Q: The target is an HTH marR-type domain-containing protein from Alphaproteobacteria.

Target sequence: MIEKQPPVSVSRWELLDDNGRDHSFRALVYDLLSVGIRMQEVRDRLAKIIGVTGPQYAILMTVAHMQDNECGAGVHAVAKRMHVSGPFVTAQVNLLVKANLVAKNPNPADGRGVSLRLTGLGAAQLAAIEPEIQKANNAFFGPLSAEDFRILGELAAQLEQSSELAVKTVGD

Starting minibinder: MSFFDRFSEEEIEEFIENSSDNFKAFFEILKEMLEDDDYSKEEVERFIRDYEKFYGSEFEEALSKR

Computed backbone of the complex, before any changes:
């Protein structure tokens, strides 16, 4: 009687174990999913410290990163970075404006567009939890050497790019 | 079927009147999208899915306490 073999998750032989099975590949996928879930949990807890939701915290951090870039922090750019719809970002930004954490400025190059910036209060709120952010990130990334971190960053950027094709390949 | 398909229009309207600013913002923008011919069905569905992803459990929890 021939024992039934489980399906192989990838056809690229260089990603398979020496015996042709995909145990290491499956472990990697599981670990990436788990890390993503745990990273989001950390960010949700940080968000709670300053009284915002996880998505709102993500917007604050993204605006802080992008607001001084040459292109600025437009709603569509923020939405693209977060993998959410523009209307979702608009809804959350409106609430952050009401809370005086974000300001909208007109974007002359885009008649309907706005450029997003942290207010003084928004910047102060993020600065106030900087020690908690550092403590959480130092713990999370503590096992990595500087070289490990550099390599992971390169690989993560490559997977970020390929993920869009993968999602599109499966469809809705 | 999305989370929001489970509720009558009247139940949603009553929820909006008593809801948090976040859910009021959701329904306000959803109304604008449905009234604006520039938004495709797919874009509306994506907006709804984004809210369900991040806030769906809070919405269900609030309704379960009634």
């Amino acid at each position: 009687m021939i024992e039934k073999q489980p399906p192989v998750s990838v056809s690229r032989w260089e990603l398979l174990d020496d015996n042709g099975r995909d145990h290491s590949f499956r472990a990697l996928v599981y670990d990436l999913l788990s890390v993503g879930i745990r990273m989001q949990e950390v960010r949700d807890r940080l968000a709670k410290i300053i009284g915002v939701t996880g998505p709102q915290y993500a917007i604050l951090m993204t605006v802080a990163h992008m607001q001084d870039n040459e292109c600025g922090a437009g709603v569509h750019a923020v939405a693209k970075r977060m993998h959410v719809s523009g209307p979702f970002v608009t809804a959350q930004v409106n609430l952050l404006v009401k809370a005086n954490l974000v300001a909208k400025n007109p974007n002359p190059a885009d008649g309907r567009g706005v450029s997003l910036r942290l207010t003084g209060l928004g910047a102060a709120q993020l600065a106030a939890i900087e020690p908690e952010i550092q403590k959480a990130n130092n713990a999370f990334f503590g096992p990595l050497s500087a070289e490990d971190f550099r390599i992971l960053g390169e690989l993560a950027a490559q997977l970020e790019q390929s993920s869009e094709l993968a999602v599109k390949t499966v469809g809705d | 079927m999305s989370f929001f398909d489970r509720f009558s229009e009247e139940e949603i309207e009553e929820f909006i009147e008593n809801s948090s600013d976040n859910f009021k913002a959701f329904f306000e923008i959803l109304k604008e999208m449905l009234e604006d011919d520039d938004y495709s069905k797919e874009e509306v569905e994506r907006f709804i899915r984004d809210y369900e992803k991040f806030y769906g459990s809070e919405f269900e929890e609030a309704l379960s306490k009634r």

A: All structures and outcomes here are computed predictions, plausible but not verified by measurement.

Q: What does Ser19→Ala + Ala25→Pro do to the binder?

A: Ser19 sits in a loop with no lasting target contact, while Ala25, in helix 3, rests against the target's Leu95. The modelled interface improves, and this mutant becomes the parent. Ala19 stays out of contact, Pro25 meets both Ala91 and Leu95 of the target, and the binder's Asn22 loses its hold on target Gln92 and Leu95. Proline may add nonpolar contact while stiffening the start of its helix, though the two swaps are not separated here.

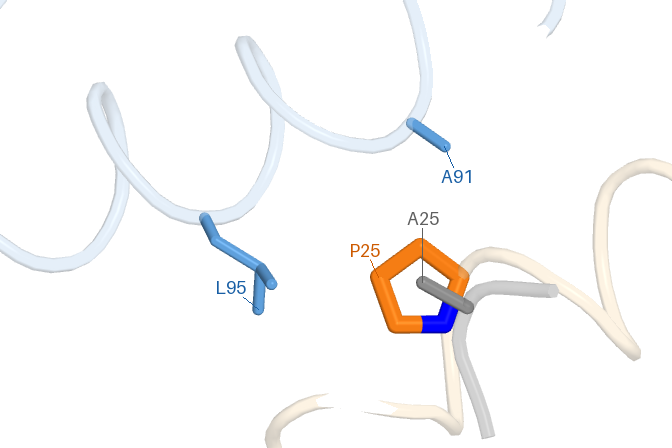
Ala25→Pro, with the old side chain in gray, the new one in orange, and target residues Ala91 and Leu95 in blue. These views use one predicted model apiece and draw its polar contacts as dashes; some don't hold up in repeat predictions, and the text doesn't count them.

Q: How about Ile29→Pro + Phe47→His?

A: Ile29, in helix 3, lies against target Thr90 and Ala91, and Phe47, in helix 4, against target Pro87 and Phe88. The pair is predicted to be severely damaging, and the binder can no longer be placed reliably. A proline this far into a helix probably breaks its backbone hydrogen bonding, and histidine is a polar replacement at a greasy contact. Either could be responsible.

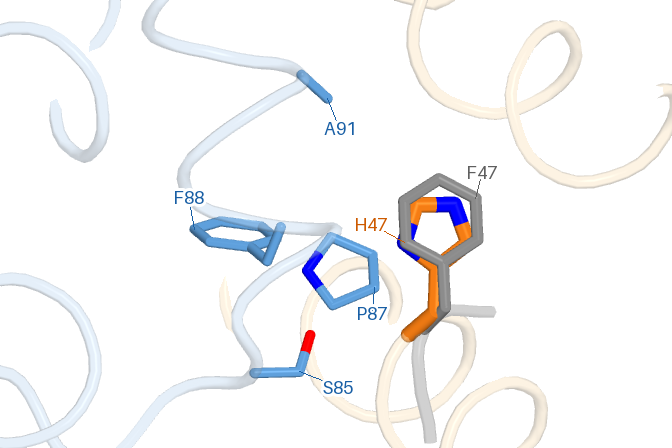
Phe47→His beside target Ser85, Pro87, Phe88 and Ala91.

Q: And Ile29→Ala?

A: This replaces the same isoleucine, which covers target Thr90 and Ala91. The modelled interface deteriorates. Ala29 makes no consistent contact, and the binder's Tyr51 also loses touch with target Ala91. A methyl group seems too short to fill the space between the helices.

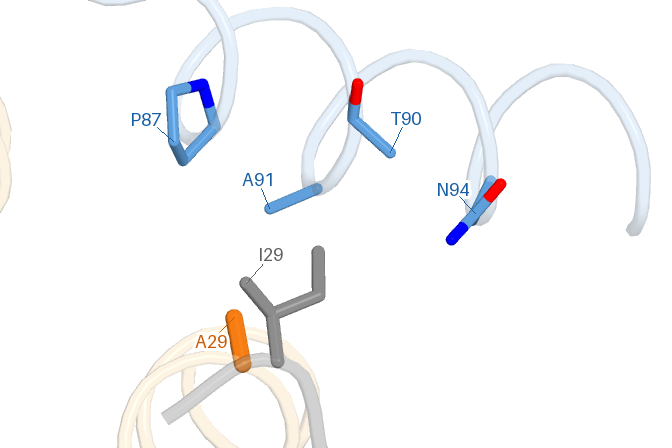
Ile29→Ala with target Pro87, Thr90, Ala91 and Asn94.

Q: What happens with Asp50→Pro + Tyr51→Trp?

A: Both are in helix 4. Asp50 touches target Val84 and Phe88 and hydrogen-bonds to the backbone and side chain of Ser85. Tyr51 leans on target Phe88 and Ala91 and hydrogen-bonds to Gln92. The modelled interface deteriorates sharply, leaving no trustworthy bound arrangement. Proline cannot supply aspartate's hydrogen bonds and may bend the helix, while tryptophan is bulkier than tyrosine and lacks its hydroxyl. Their shares of the harm are unknown.

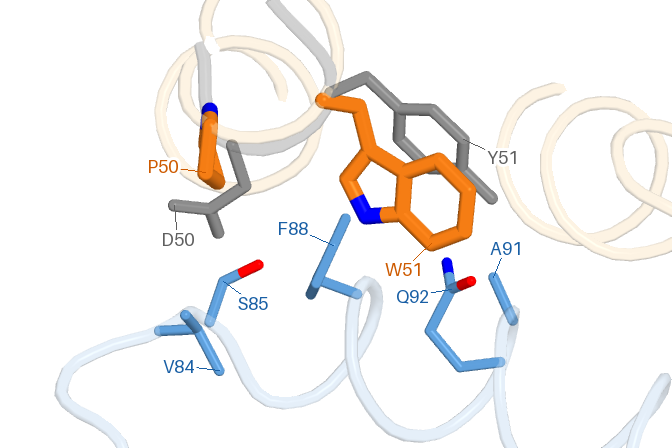
Asp50→Pro + Tyr51→Trp laid onto the parent's pose, with target Val84, Ser85, Phe88, Ala91 and Gln92.

Q: What about Pro25→Lys?

A: The parent's proline contacts target Ala91 and Leu95. Replacing it is predicted to be damaging. Lys25 touches target Ala91 and Asn94 but leaves Leu95, and the binder's Asn22 regains its contacts with target Gln92 and Leu95. Those do not compensate, which suggests that a compact, rigid ring suits this spot better than a flexible, charged chain.

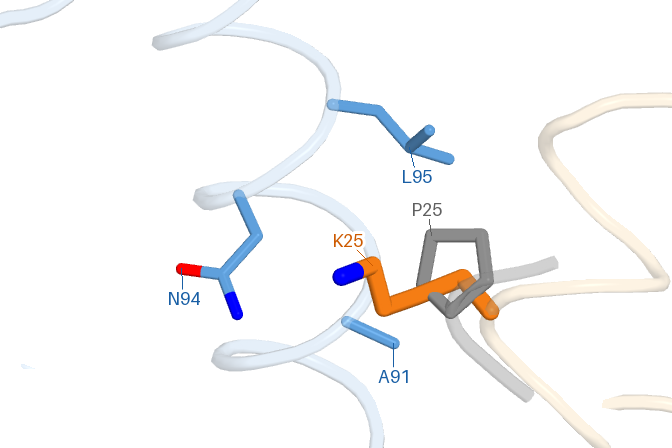
Pro25→Lys near target Ala91, Asn94 and Leu95.

Q: How does Tyr51→His fare?

A: The tyrosine sits against target Phe88 and Ala91 and hydrogen-bonds to Gln92. This swap is predicted to be highly damaging. His51 keeps the Phe88 contact and the hydrogen bond but loses Ala91, while the binder's Pro25 picks up target Asn94. The hydrogen bond alone appears insufficient: the size and nonpolar surface of tyrosine's ring probably matter too.

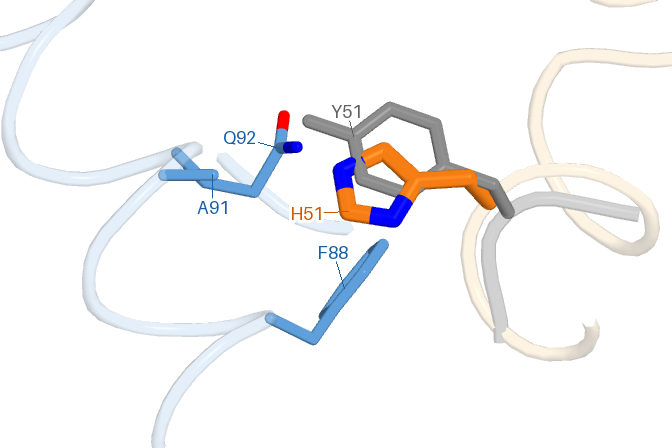
Tyr51→His with target Phe88, Ala91 and Gln92.

Q: What comes of Asn22→His + Ile29→Trp?

A: Asn22, in a loop, only grazes target Thr53, Gln56 and Leu95, and Ile29 meets target Thr90 and Ala91. The modelled interface deteriorates greatly. His22 settles against Thr53, and Trp29 adds target Pro87 to the isoleucine's partners, but the binder's Pro25 and Tyr51 both lose Ala91. The large indole may wedge the surfaces apart, although histidine could contribute.

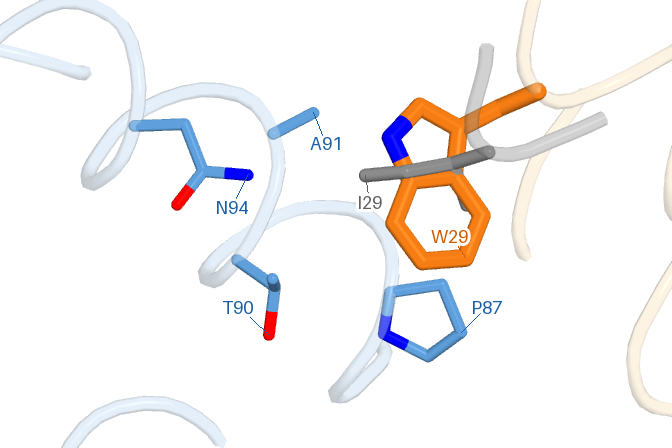
Ile29→Trp beside target Pro87, Thr90, Ala91 and Asn94.

Q: And Asn22→Leu?

A: The starting point is again the asparagine, with its faint contacts to target Thr53, Gln56 and Leu95. The swap is predicted to be advantageous, and Leu22 joins Ala19 and Pro25 in the new parent. Leucine nestles against Thr53. It plausibly suits threonine's methyl group, and it costs less to shield from water than an amide with no steady hydrogen bond to the target.

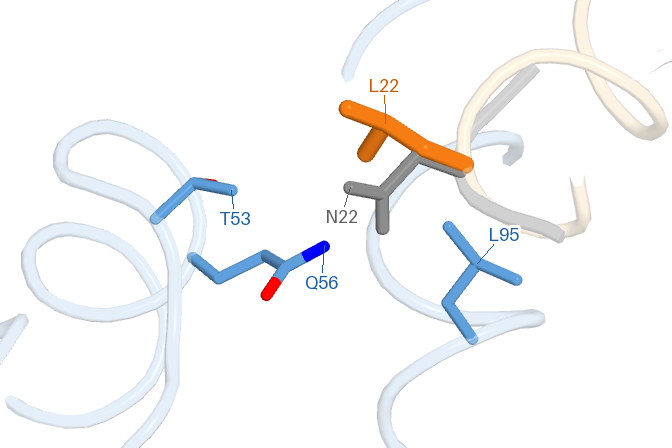
Asn22→Leu with target Thr53, Gln56 and Leu95.

Q: What does Tyr51→Lys do?

A: In this parent, Tyr51 still engages target Phe88, Ala91 and Gln92. Lysine is predicted to be very damaging, and no dependable placement of the binder emerges. The likely cause is the loss of a broad aromatic surface, perhaps made worse by a charge among nonpolar neighbours.

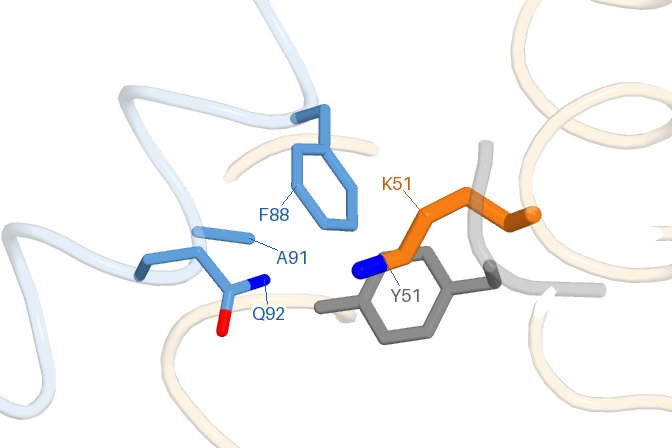
Tyr51→Lys laid onto the parent's pose, with target Phe88, Ala91 and Gln92.

Q: And Tyr51→Ser?

A: The same ring contacts with target Phe88 and Ala91, and the hydrogen bond to Gln92, are involved. The modelled interface deteriorates drastically, and the binder's position is again uncertain. Serine has a hydroxyl, but presumably neither the reach to put it where tyrosine does nor the bulk to fill the gap.

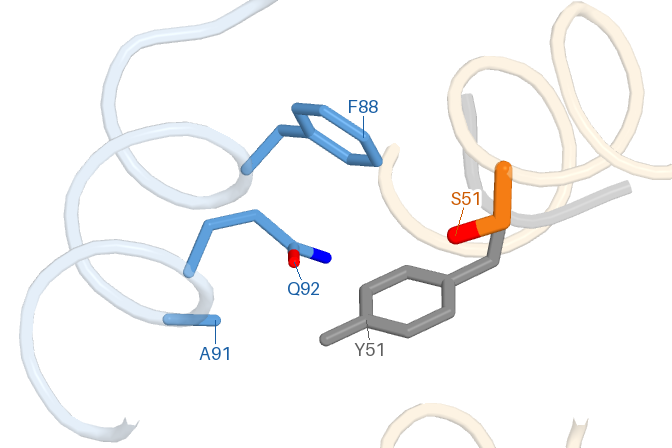
Tyr51→Ser near target Phe88, Ala91 and Gln92.

Q: How about Glu17→Lys + Asp36→Glu?

A: Neither Glu17, in helix 2, nor Asp36, in a loop, has a regular partner on the target. The pair is predicted to be tolerated, with no real gain, so the parent stays. The new side chains are also out of contact, which may be why even a charge reversal matters little.

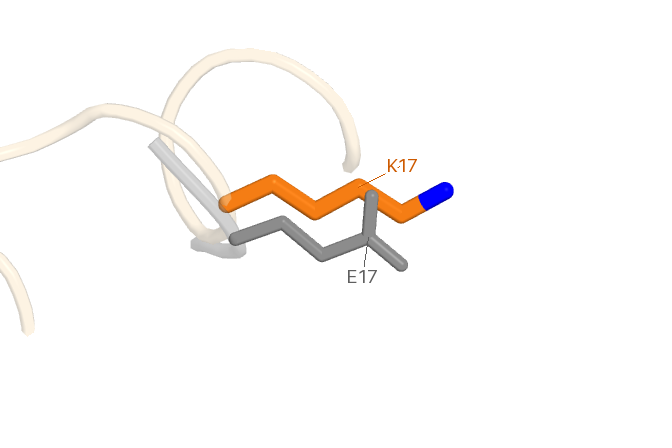
Glu17→Lys, with no target residue near enough to draw.

Q: What about Ile48→Val?

A: Ile48 belongs to helix 4 but does not engage the target. The modelled interface is essentially unchanged, and the swap is not kept. Valine makes no contact either, and the binder seems to absorb the loss of one carbon.

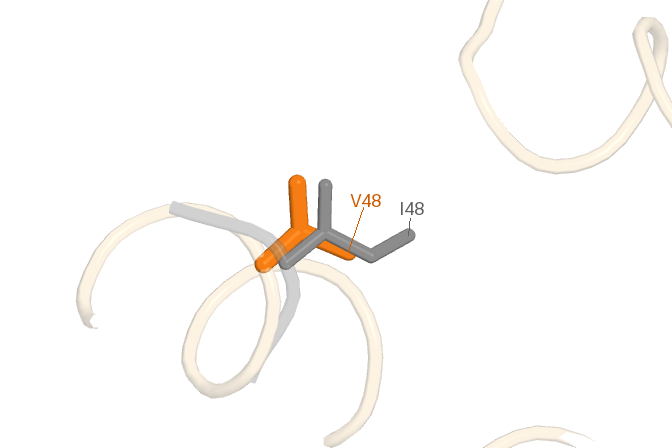
Ile48→Val, with no target residue close enough to show.

Q: What happens with Pro25→Met?

A: Pro25 rests on target Ala91 and Leu95. With methionine, the modelled interface deteriorates. Met25 keeps both partners and adds target Asn94. Elsewhere, binder Arg46 gains target Val84, while binder Ile29 loses target Thr90. As with lysine, reaching further does not help, so proline's value may lie in its shape and its restraint of the backbone.

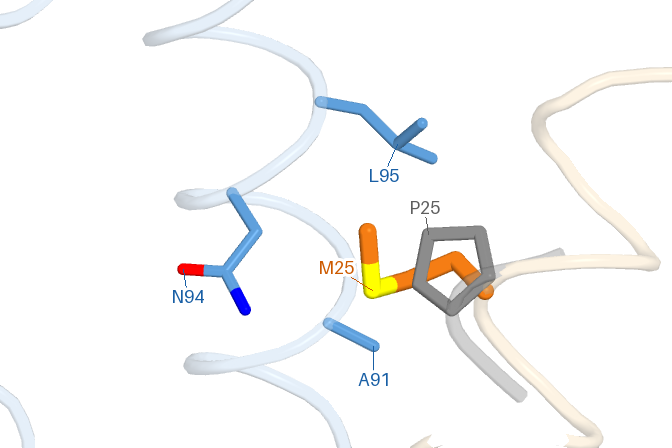
Pro25→Met beside target Ala91, Asn94 and Leu95.

Q: How does Asp21→Phe turn out?

A: In the parent, this loop aspartate just brushes target Leu95 and Lys98. The swap is predicted to be damaging, even though Phe21 lies against both. Possibly the loss of a negative charge near Lys98, or a greasy ring left partly in water, outweighs the added contact.

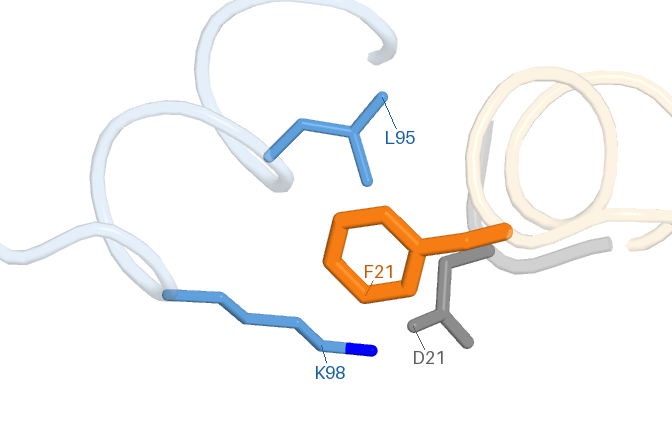
Asp21→Phe with target Leu95 and Lys98.

Q: And Arg49→Glu?

A: Arg49 is in helix 4, with no persistent target contact. The charge reversal is predicted to be tolerated, but it is not carried forward. Glu49 finds no partner, and the binder's Arg46 slips off target Ser85, suggesting that this contact contributes little.

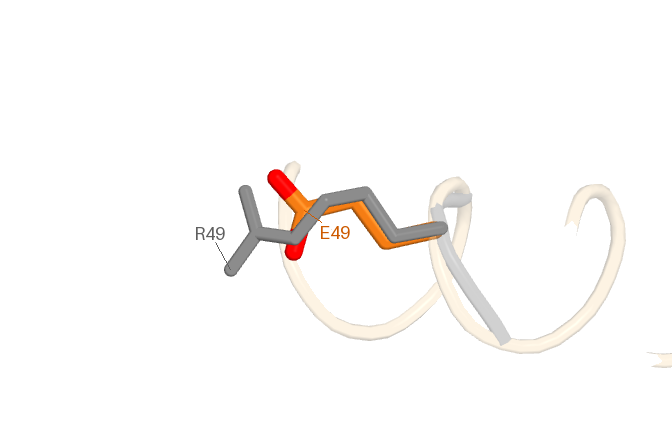
Arg49→Glu, with no target residue within drawing range.

Q: What does Met1→Ser + Asp21→Glu do?

A: Met1, at the binder's tip, has no stable target contact, and Asp21 skims target Leu95 and Lys98. The modelled interface holds about level, so the parent is retained. Ser1 remains free, Glu21 forms a salt bridge with Lys98, and binder Arg46 gains target Val84. Salt bridges at the edge of an interface compete with water, which may explain the lack of benefit.

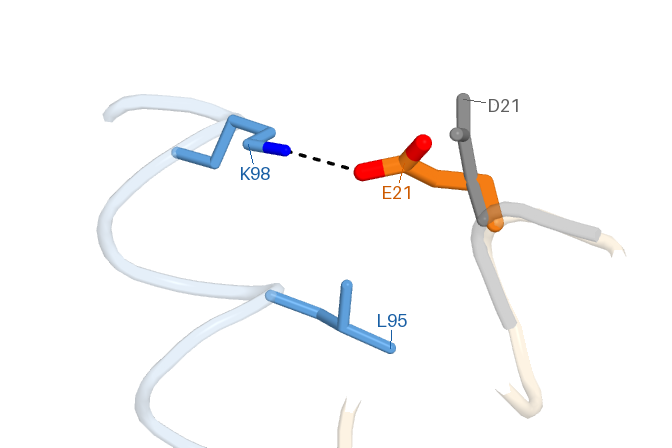
Asp21→Glu near target Leu95 and Lys98.

Q: And Asp21→Glu + Glu52→Gln?

A: Asp21 has its light contact with target Leu95 and Lys98, while Glu52, in helix 4, has no steady partner on the target. This mutant is predicted to be tolerated and does not displace the parent. Gln52 stays unengaged, and Glu21 again pairs with Lys98, apparently to little effect.

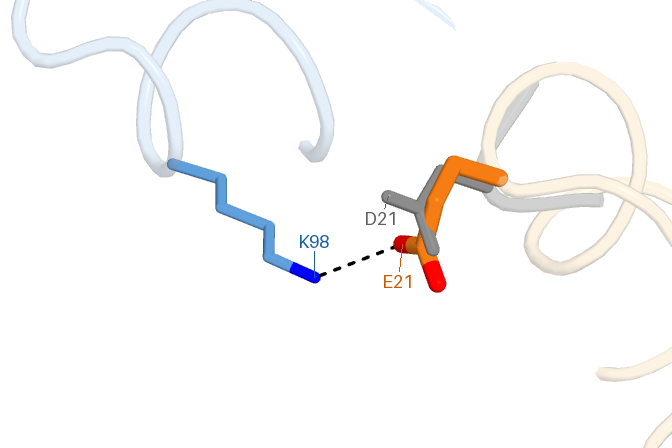
Asp21→Glu with target Lys98.

Q: Which design comes out best overall?

A: The one carrying Ser19→Ala + Asn22→Leu + Ala25→Pro. Its modelled interface improves on that of the starting design and is predicted with confidence.

Final sequence: MSFFDRFSEEEIEEFIENASDLFKPFFEILKEMLEDDDYSKEEVERFIRDYEKFYGSEFEEALSKR

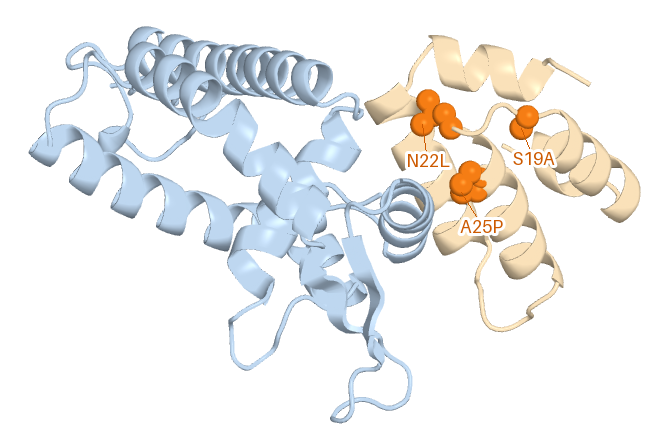
The whole final complex, with the target in pale blue, the binder in pale orange, and side chains that differ from the start as orange spheres.

Q: What does this target want from a binder?

A: The predictions favor close-fitting nonpolar cover for the target's Pro87, Phe88, Ala91 and Leu95, with hydrogen bonds to its Ser85 and Gln92. The clearest preference is for tyrosine at binder position 51, where histidine, lysine and serine all do far worse. The predictions also favor a rigid proline at binder position 25, a mid-sized hydrophobic residue such as isoleucine at 29, and leucine at 22 against target Thr53. At binder position 21, either acidic residue serves, while phenylalanine does worse.

The binder's Phe47, Phe54 and Tyr55 complete an aromatic cluster around target Phe88, with Tyr55 also hydrogen-bonding to target Thr53 and Gln92. Binder Met33 covers target Pro87, and binder Asp50 holds target Ser85. None of these is swapped alone, so their importance rests mainly on modelled contacts.

The predictions argue against shrinking binder residues 29 or 51 and against long, flexible chains at 25. Less certainly, because the swaps come in pairs, they disfavor prolines deep within the contact helices and a very bulky residue at 29. The positions tried away from the interface appear to accept change but offer little gain.